The target is a fumarate reductase/succinate dehydrogenase flavoprotein-like C-terminal domain-containing protein from the Patescibacteria group.

Target sequence: MIRQQLQKLMWEKVGIVRRRRYLKEALKQIKKWEKQKVEDMELRNMLLVSRLIVESALKRKKSLGCHYVL

Starting nanobody, numbered sequentially along the chain: EVQLAESGGGLVEPGGSLRLSCAASGRFPGLLGMGWGRQAPGKQRELVATITKDGSTGYVDSVKGRFTISRDNAKNTVYLQMNSLKPEDTAVYYCNALGFLSPNRLELSWGQGTQVTVSS

A model of the two together, with the target as the first chain:
């Protein structure tokens, strides 16, 4: 269930879309799933990797400060 | 399918450095990111670092400031520079890749691992 929902979320909000709003929504939902008891270790790893990817994408847009702040 | 080949593991003294490499081959058209995980004896596999296809990086707290992930897009190779190594960093280090093999198939793929031992 969570695995299928993660696939859909990553495809729709992360894989082909660069909008910050969608990335923030994805991040919230992934964190919500991570708080649940997930006994499937591979799914737990997928959730954590997915969160790091989304956080990195959000941080990169902010850390392009020479392009945004300057 | 994607194949991941790690190299660069070894024995190093505390405070030392190692650089791991992960060569990716095969098809991964929907790649979202690559990274590294590790598994110490008797422990669960934990993630270490991730780099997205556009070059953004992320780290778990235990390695921030000591480990650096980078990528050479021309070689499809990802690197993990590990500095200030501690005995607690001893583990098998696995390269990973997260992405879509097809529109409805998100996959986290792992390599075979390379041993890093930090011992006095």
């Amino acid at each position: 269930m969570i695995r299928q929902q993660l696939q859909k979320l990553m495809w729709e909000k992360v894989g082909i879309v660069r909008r910050r709003r969608y990335l923030k929504e994805a991040l919230k939902q992934i964190k919500k799933w991570e708080k649940q008891k997930v006994e499937d270790m591979e799914l737990r790893n997928m959730l954590l990797v997915s969160r790091l990817i989304v956080e990195s994408a959000l941080k990169r847009k902010k850390s392009l400060g020479c392009h945004y702040v300057l | 399918e994607v194949q991941l080949a790690e190299s660069g593991g070894g024995l190093v003294e505390p405070g030392g450095s190692l650089r791991l490499s992960c060569a990716a081959s095969g098809r991964f058209p929907g790649l979202l990111g690559m990274g590294w995980g590790r598994q110490a004896p008797g422990k669960q596999r934990e993630l270490v670092a991730t780099i997205t296809k556009d070059g953004s990086t992320g780290y778990v707290d235990s390695v921030k400031g000591r480990f650096t992930i980078s990528r050479d897009n021309a070689k499809n190779t990802v690197y993990l520079q590990m500095n200030s190594l501690k005995p607690e960093d001893t583990a098998v280090y696995y390269c990973n890749a997260l992405g879509f093999l097809s529109p409805n198939r998100l996959e986290l793929s792992w390599g075979q691992g390379t041993q890093v031992t930090v011992s006095s």

All structures and outcomes here are computed predictions, not measurements.

Problem: The first step mutates binder serine 56 to isoleucine and threonine 57 to aspartate, in CDR2. Both original residues hydrogen-bond to the target's Ser56, and the serine also rests against target Arg60. What is the expected effect on binding?

Solution: Essentially none is expected, so the starting design stays. Ile56 loses the hydrogen bond but still touches target Ser56 and Arg60. Asp57 keeps its bond, which uses the backbone and so probably depends little on the side chain.

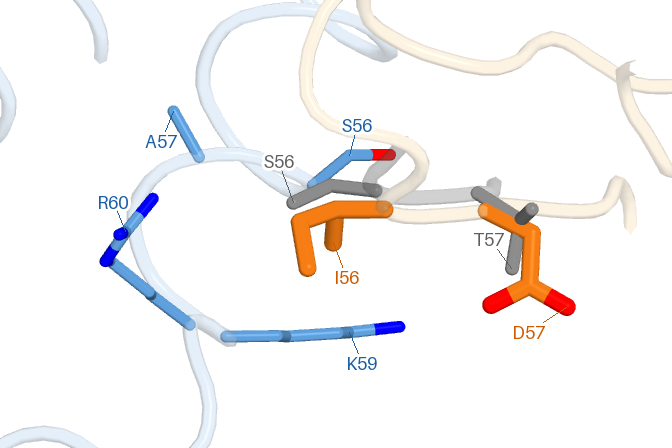
Serine 56 to isoleucine and threonine 57 to aspartate, with old side chains gray, new ones orange, and target residues, including Ser56 and Arg60, blue. In every panel, a dashed line is a polar contact in that particular model; the text goes by what most predictions agree on, which may be fewer bonds.

Problem: In CDR3, we mutate phenylalanine 100 to tryptophan and leucine 106 to isoleucine. Phe100 lies against target Met10 and Trp11, and Leu106 against target Leu6, Gln7, Met10 and Met46. Does the variant gain or lose affinity?

Solution: It loses predicted affinity and is set aside. Trp100 adds target Gln7, but Ile106 gives up Leu6, Met46 and a backbone hydrogen bond to Gln7. The binder shifts, and CDR2 loses hydrogen bonds too. A larger ring or a differently branched chain may disturb the fit.

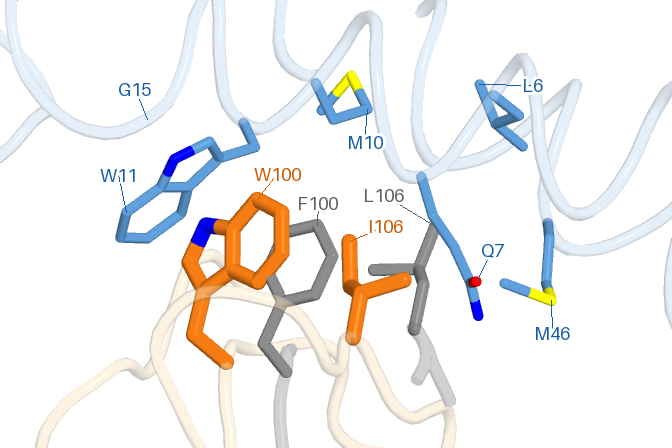
Leucine 106 to isoleucine and phenylalanine 100 to tryptophan, with target Leu6, Met10, Trp11 and Met46.

Problem: Take leucine 32 to isoleucine, in CDR1, with phenylalanine 100 to leucine. Leu32 only grazes target Met10, Gly15 and Ile53, while Phe100 covers Met10 and Trp11. Should we expect binding to stay intact or change?

Solution: We should expect a change for the worse. Ile32 settles against target Ile53 and Leu100 keeps both of the ring's partners, so the contacts alone do not explain the loss.

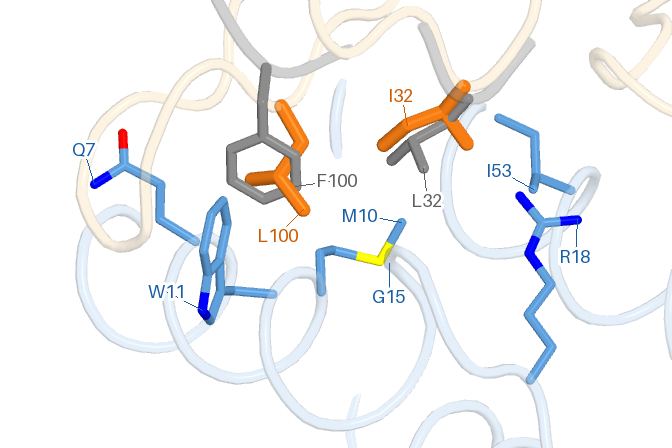
Phenylalanine 100 to leucine and leucine 32 to isoleucine, with target Met10, Trp11 and Ile53.

Problem: This step mutates only threonine 57 to asparagine, where the binder's backbone bonds to target Ser56. Does the variant show enhanced affinity?

Solution: No, predicted affinity is comparable, and we keep the starting design. Asn57 preserves the backbone bond, although binder Ser56 loses its own hydrogen bond. As in the first step, that lost bond appears dispensable.

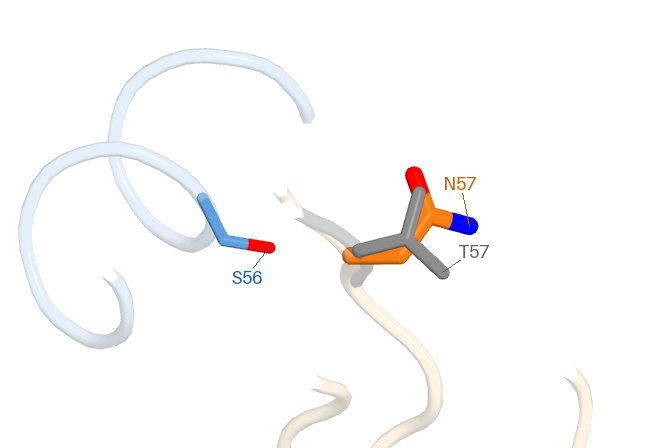
Threonine 57 to asparagine, beside target Ser56.

Problem: In CDR3, we mutate leucine 98 to phenylalanine and asparagine 104 to tyrosine. Leu98 touches target Val49, Ser50 and Ile53, and Asn104 makes a backbone hydrogen bond to target Gln7. Is the variant predicted to bind more strongly?

Solution: Yes, it is predicted to bind more strongly, and it becomes the best design so far. Phe98 keeps the leucine's partners and adds target Met46. Tyr104 trades Gln7 for target Lys8, Trp11 and Glu12, hydrogen-bonding to the glutamate. The larger rings plausibly bury more helical surface, outweighing the hydrogen bonds lost by binder Ser56 and Leu106, but we cannot divide the credit.

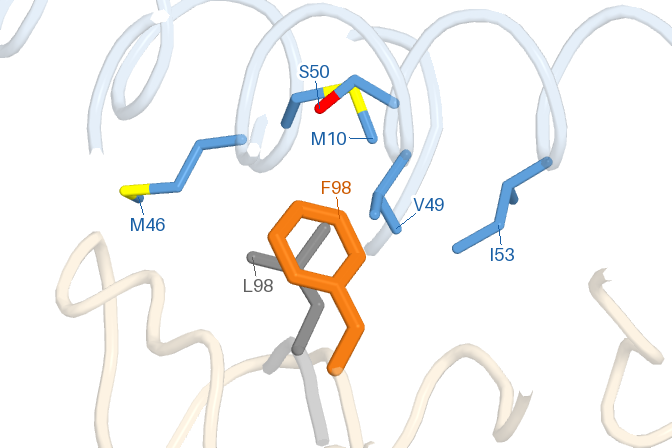
Leucine 98 to phenylalanine, with target Met46, Val49, Ser50 and Ile53.

Problem: On this new background, we mutate glycine 30 to arginine, in CDR1, and serine 56 to glycine. Gly30 has no lasting contact, and the serine leans on target Ser56. Could this weaken the interaction?

Solution: That is unlikely; the pair is expected to strengthen it, and both mutations are carried forward. Arg30 lies against target Trp11 and hydrogen-bonds to the backbone of Gly15, while Gly56 just brushes target Ser56. The arginine's long reach is a plausible explanation, though this step does not isolate it.

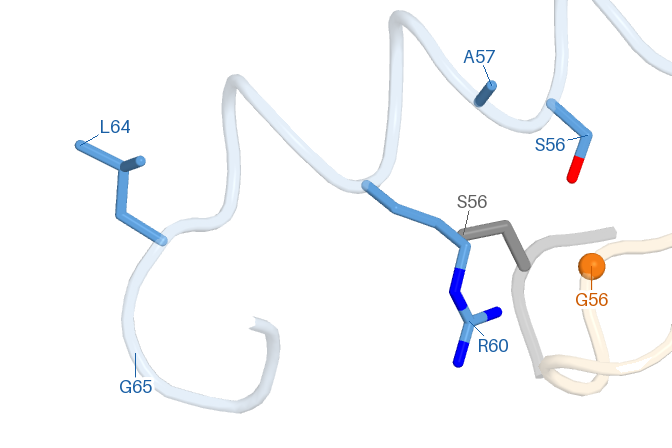
Serine 56 to glycine, near target Ser56, Ala57 and Arg60.

Problem: Consider tyrosine 59 to valine, in CDR2, with phenylalanine 100 to serine. Tyr59 skims target Leu52, and Phe100 sits on target Met10 and Trp11. What effect on binding do we expect?

Solution: Binding is expected to diminish, so neither is kept. Val59 makes no stable contact, and Ser100 retains Trp11 but loses Met10. A small polar side chain probably covers this hydrophobic patch poorly, though losing the tyrosine may also matter.

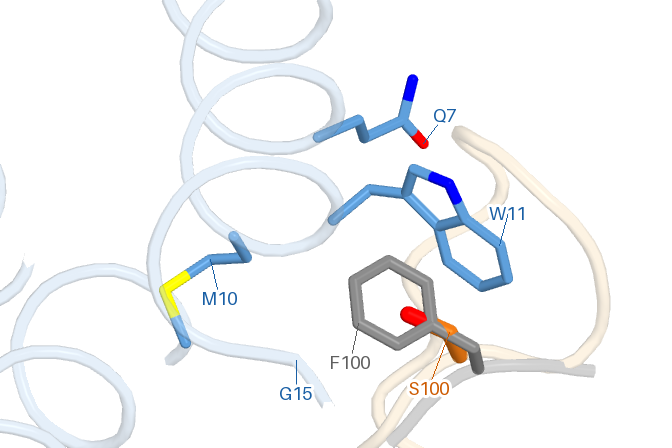
Phenylalanine 100 to serine, with target Met10 and Trp11.

Problem: We mutate phenylalanine 98 to valine and proline 103 to tryptophan, both in CDR3. Phe98 spans target Met46, Val49, Ser50 and Ile53, and Pro103 meets target Trp11. Is affinity gained or lost against the best design so far?

Solution: A great deal of predicted affinity is lost. Val98 reaches only Val49, and Trp103 finds no partner beyond Trp11. Valine seems too short to replace the ring, and removing proline may also loosen the loop.

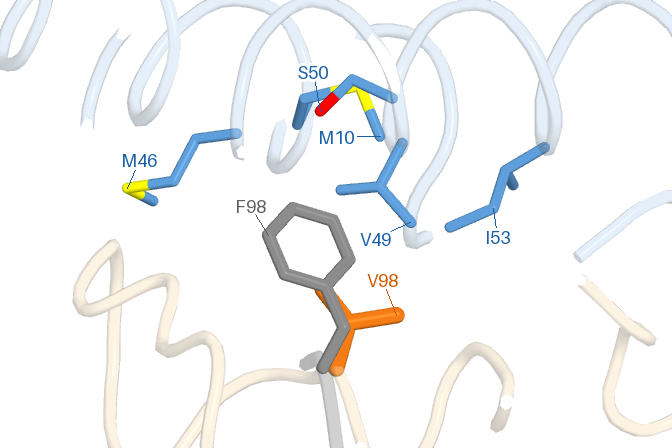
Phenylalanine 98 to valine, with target Met46, Val49 and Ile53.

Problem: Now try phenylalanine 98 to leucine and tyrosine 104 to glycine. Phe98 covers the target helix around Val49, and Tyr104 engages target Lys8, Trp11 and Glu12. Should this leave binding intact or change it?

Solution: It changes modelled binding for the worse. Leu98 loses target Met46, Gly104 offers only a backbone bond to target Gln7, and binder Leu32 comes away from target Ile53. This suggests that at least one of the two rings supplies useful contact.

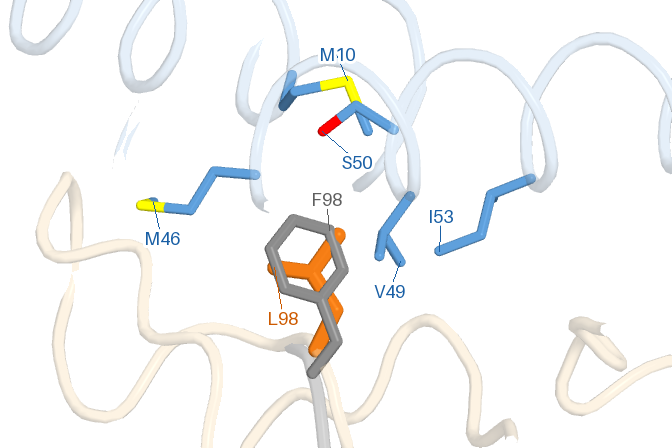
Phenylalanine 98 to leucine, with target Met46, Val49 and Ile53.

Problem: This step pairs glycine 58 to isoleucine, in CDR2, with phenylalanine 100 to arginine. Gly58 hardly reaches target Leu52, while Phe100 rests on target Met10 and Trp11. Is affinity enhanced?

Solution: No, computed affinity is greatly diminished. Ile58 now presses on Leu52. Arg100 touches Trp11 and bonds to the backbone of Met10 instead of packing against it, and binder Tyr104 loses its hold on target Glu12. A charge may suit this hydrophobic patch badly, or the added bulk at position 58 may interfere.

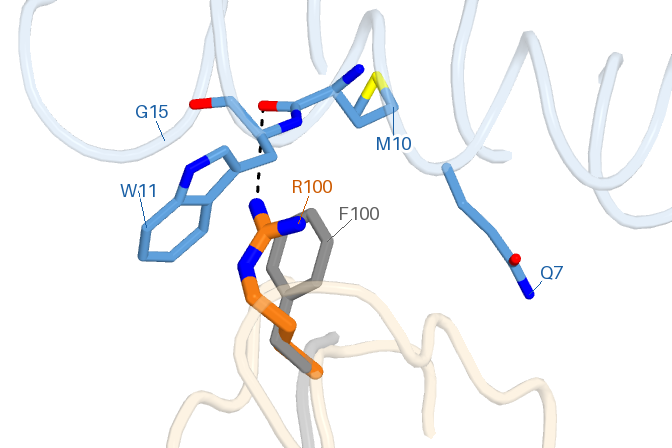
Phenylalanine 100 to arginine, with target Met10 and Trp11.

Problem: We mutate phenylalanine 98 to aspartate and phenylalanine 100 to leucine. The first ring contacts target Met46, Val49, Ser50 and Ile53, the second Met10 and Trp11. Is stronger binding predicted?

Solution: No, predicted binding is far weaker. The binder cannot be placed reliably on the target, so there are no new contacts to read. One likely cause is the cost of burying a carboxylate against a mostly nonpolar surface, although the leucine may contribute.

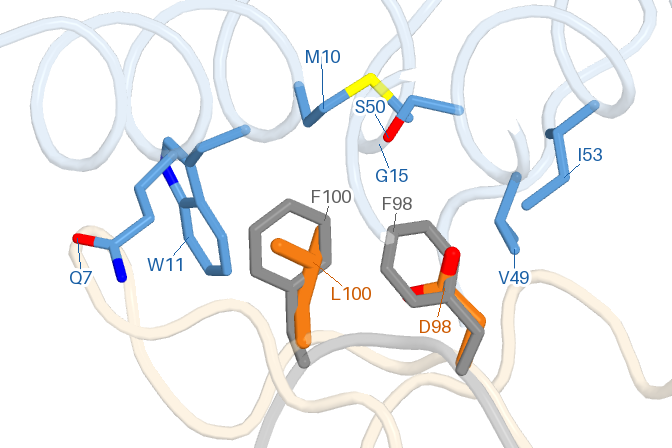
Phenylalanine 98 to aspartate and phenylalanine 100 to leucine, with target Met10, Trp11, Val49 and Ile53.

Problem: In CDR1, we mutate arginine 30 to alanine and leucine 32 to phenylalanine. Arg30 contacts target Trp11 and Gly15, and Leu32 touches target Ile53. Could the interaction weaken?

Solution: Yes, it is predicted to weaken. Ala30 has no persistent contact, whereas Phe32 adds target Met10, Val14 and Gly15, and binder Asp54 gains a salt bridge to target Arg60. These additions may fail to repay the loss of the arginine, or the new ring may fit awkwardly.

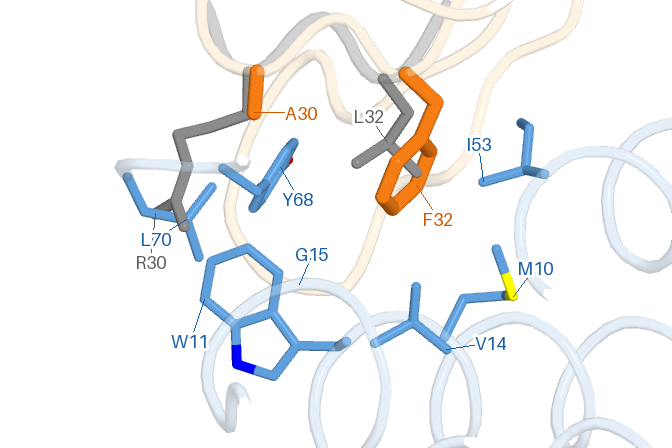
Leucine 32 to phenylalanine and arginine 30 to alanine, with target Trp11, Val14, Gly15 and Ile53.

Problem: Take threonine 50 to isoleucine, a CDR2 position that touches target Leu52. What is the expected effect?

Solution: No real effect is expected, and the threonine stays. Ile50 adds target Val49 and Ile53, and binder Asp54 forms a salt bridge with target Arg60. The contacts do not reveal why these additions bring no benefit.

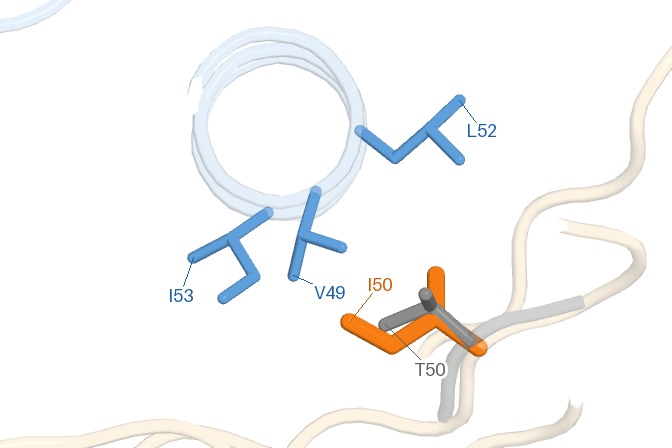
Threonine 50 to isoleucine, with target Val49, Leu52 and Ile53.

Problem: We mutate arginine 30 to glutamate and tyrosine 104 to asparagine. Both original residues touch target Trp11, with the arginine hydrogen-bonding to target Gly15 and the tyrosine to Glu12. Does affinity rise or fall?

Solution: Predicted affinity falls. Glu30 scarcely meets Trp11, and Asn104 makes only a backbone bond to target Gln7. Binder Leu32 also loses target Ile53, and framework Trp110 loses a hydrogen bond to target Glu42. Uncovering Trp11 is a plausible cause, to which either mutation could contribute.

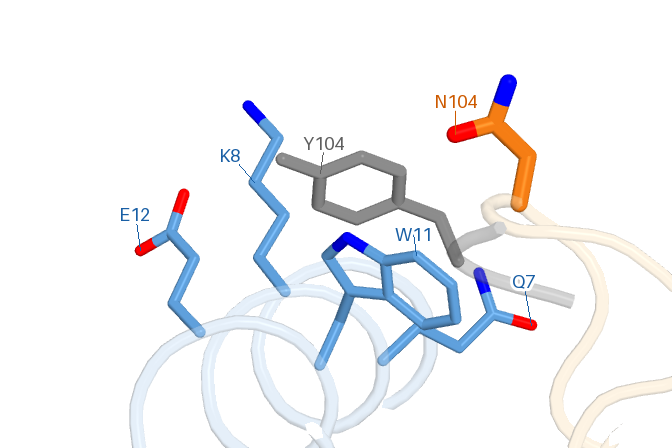
Tyrosine 104 to asparagine, with target Gln7, Lys8, Trp11 and Glu12.

Problem: Consider leucine 32 to proline with leucine 106 to isoleucine. Leu32 meets target Ile53, and Leu106 nestles among target Leu6, Gln7, Met10 and Met46. Should we expect binding to hold or change?

Solution: Expect a large change for the worse. Pro32 keeps Ile53 and adds target Leu70. Ile106 gains a backbone bond to Gln7 but again loses Leu6 and Met46, suggesting that leucine's shape fits better. Proline may also distort CDR1.

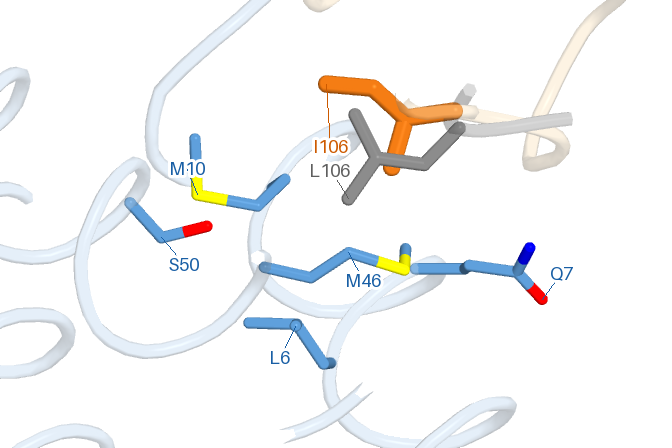
Leucine 106 to isoleucine, with target Leu6, Gln7, Met10 and Met46.

Problem: In CDR2, we mutate lysine 53 to aspartate. The lysine has no regular partner on the target. Does the variant show enhanced affinity over the best design so far?

Solution: Yes, predicted affinity is enhanced, and the mutation is carried forward. Asp53 forms a salt bridge with target Arg18, so the gain probably comes from replacing a like charge with an opposite one. Binder Thr52 and Asp54 also gain contacts with target Ser56, although binder Arg30 now sits near the positive charge of Arg18.

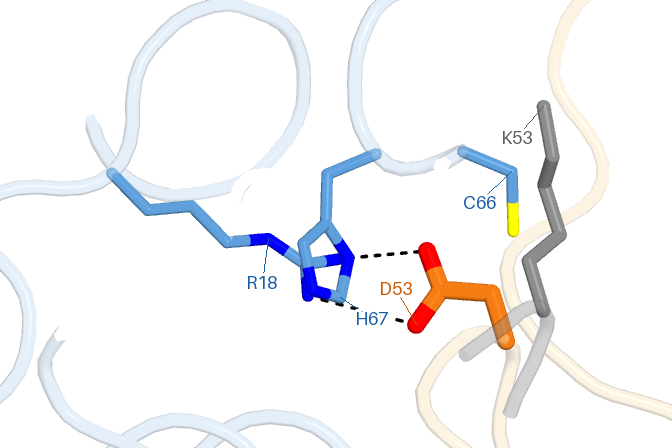
Lysine 53 to aspartate, beside target Arg18.

Problem: We mutate arginine 30 to tryptophan. The arginine bonds to the backbone of target Gly15 and lies close to target Arg18. Is the variant predicted to bind more strongly?

Solution: No, it is predicted to bind more weakly, so the arginine stays. Trp30 rests on target Trp11 without the Gly15 bond, and binder Asp54 and Gly56 each lose a contact with target Ser56. The arginine's hydrogen bond seems worth more than relief from the neighboring charge.

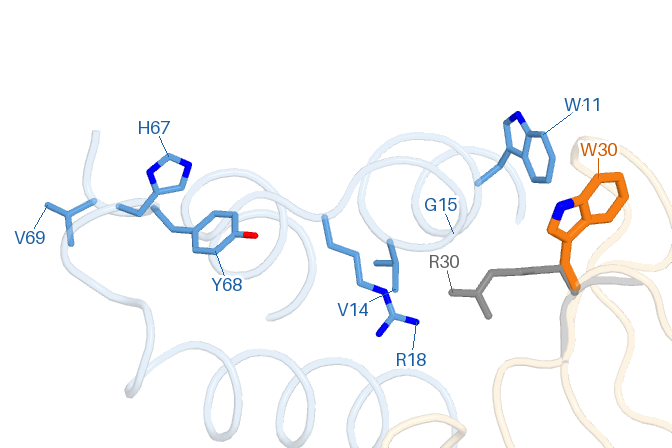
Arginine 30 to tryptophan, with target Trp11, Gly15 and Arg18.

The best design overall carries Arg30, Asp53, Gly56, Phe98 and Tyr104. Its interface is modelled with confidence, and it is predicted to bind far better than the start.

Final sequence: EVQLAESGGGLVEPGGSLRLSCAASGRFPRLLGMGWGRQAPGKQRELVATITDDGGTGYVDSVKGRFTISRDNAKNTVYLQMNSLKPEDTAVYYCNAFGFLSPYRLELSWGQGTQVTVSS

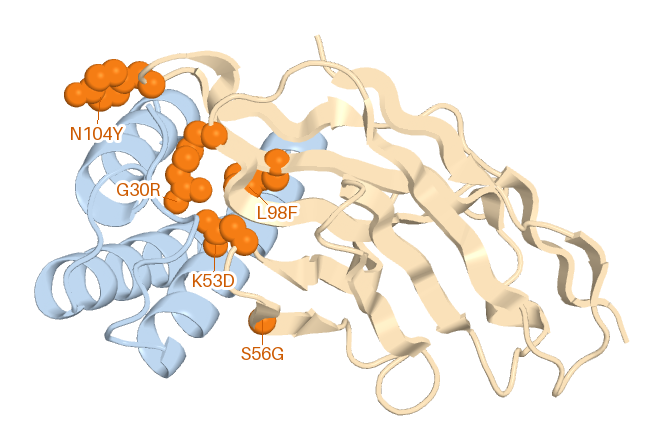
The final complex, with the target pale blue, the binder pale orange and the mutated side chains as orange spheres.

What does this target want from a binder? The predictions favor a hydrophobic CDR3 spread across its helices: Phe98 on target Met46, Val49 and Ile53, Phe100 on target Met10 and Trp11, Leu106 reaching target Leu6 and Met46, and Tyr104 pairing ring contact with a hydrogen bond to target Glu12. These preferences are inferred from paired mutations. Single mutations support two polar anchors, Asp53 facing target Arg18 and Arg30 bonding to target Gly15.

Binder positions 50, 56 and 57 appear tolerant of the substitutions tried. The predictions disfavor designs that put smaller or charged residues at 98, replace Phe100, remove the ring at 104, use isoleucine at 106 or give up Arg30. Every design replacing Leu32 also fares worse, though always alongside another mutation. Extra contacts alone do not ensure better predicted binding.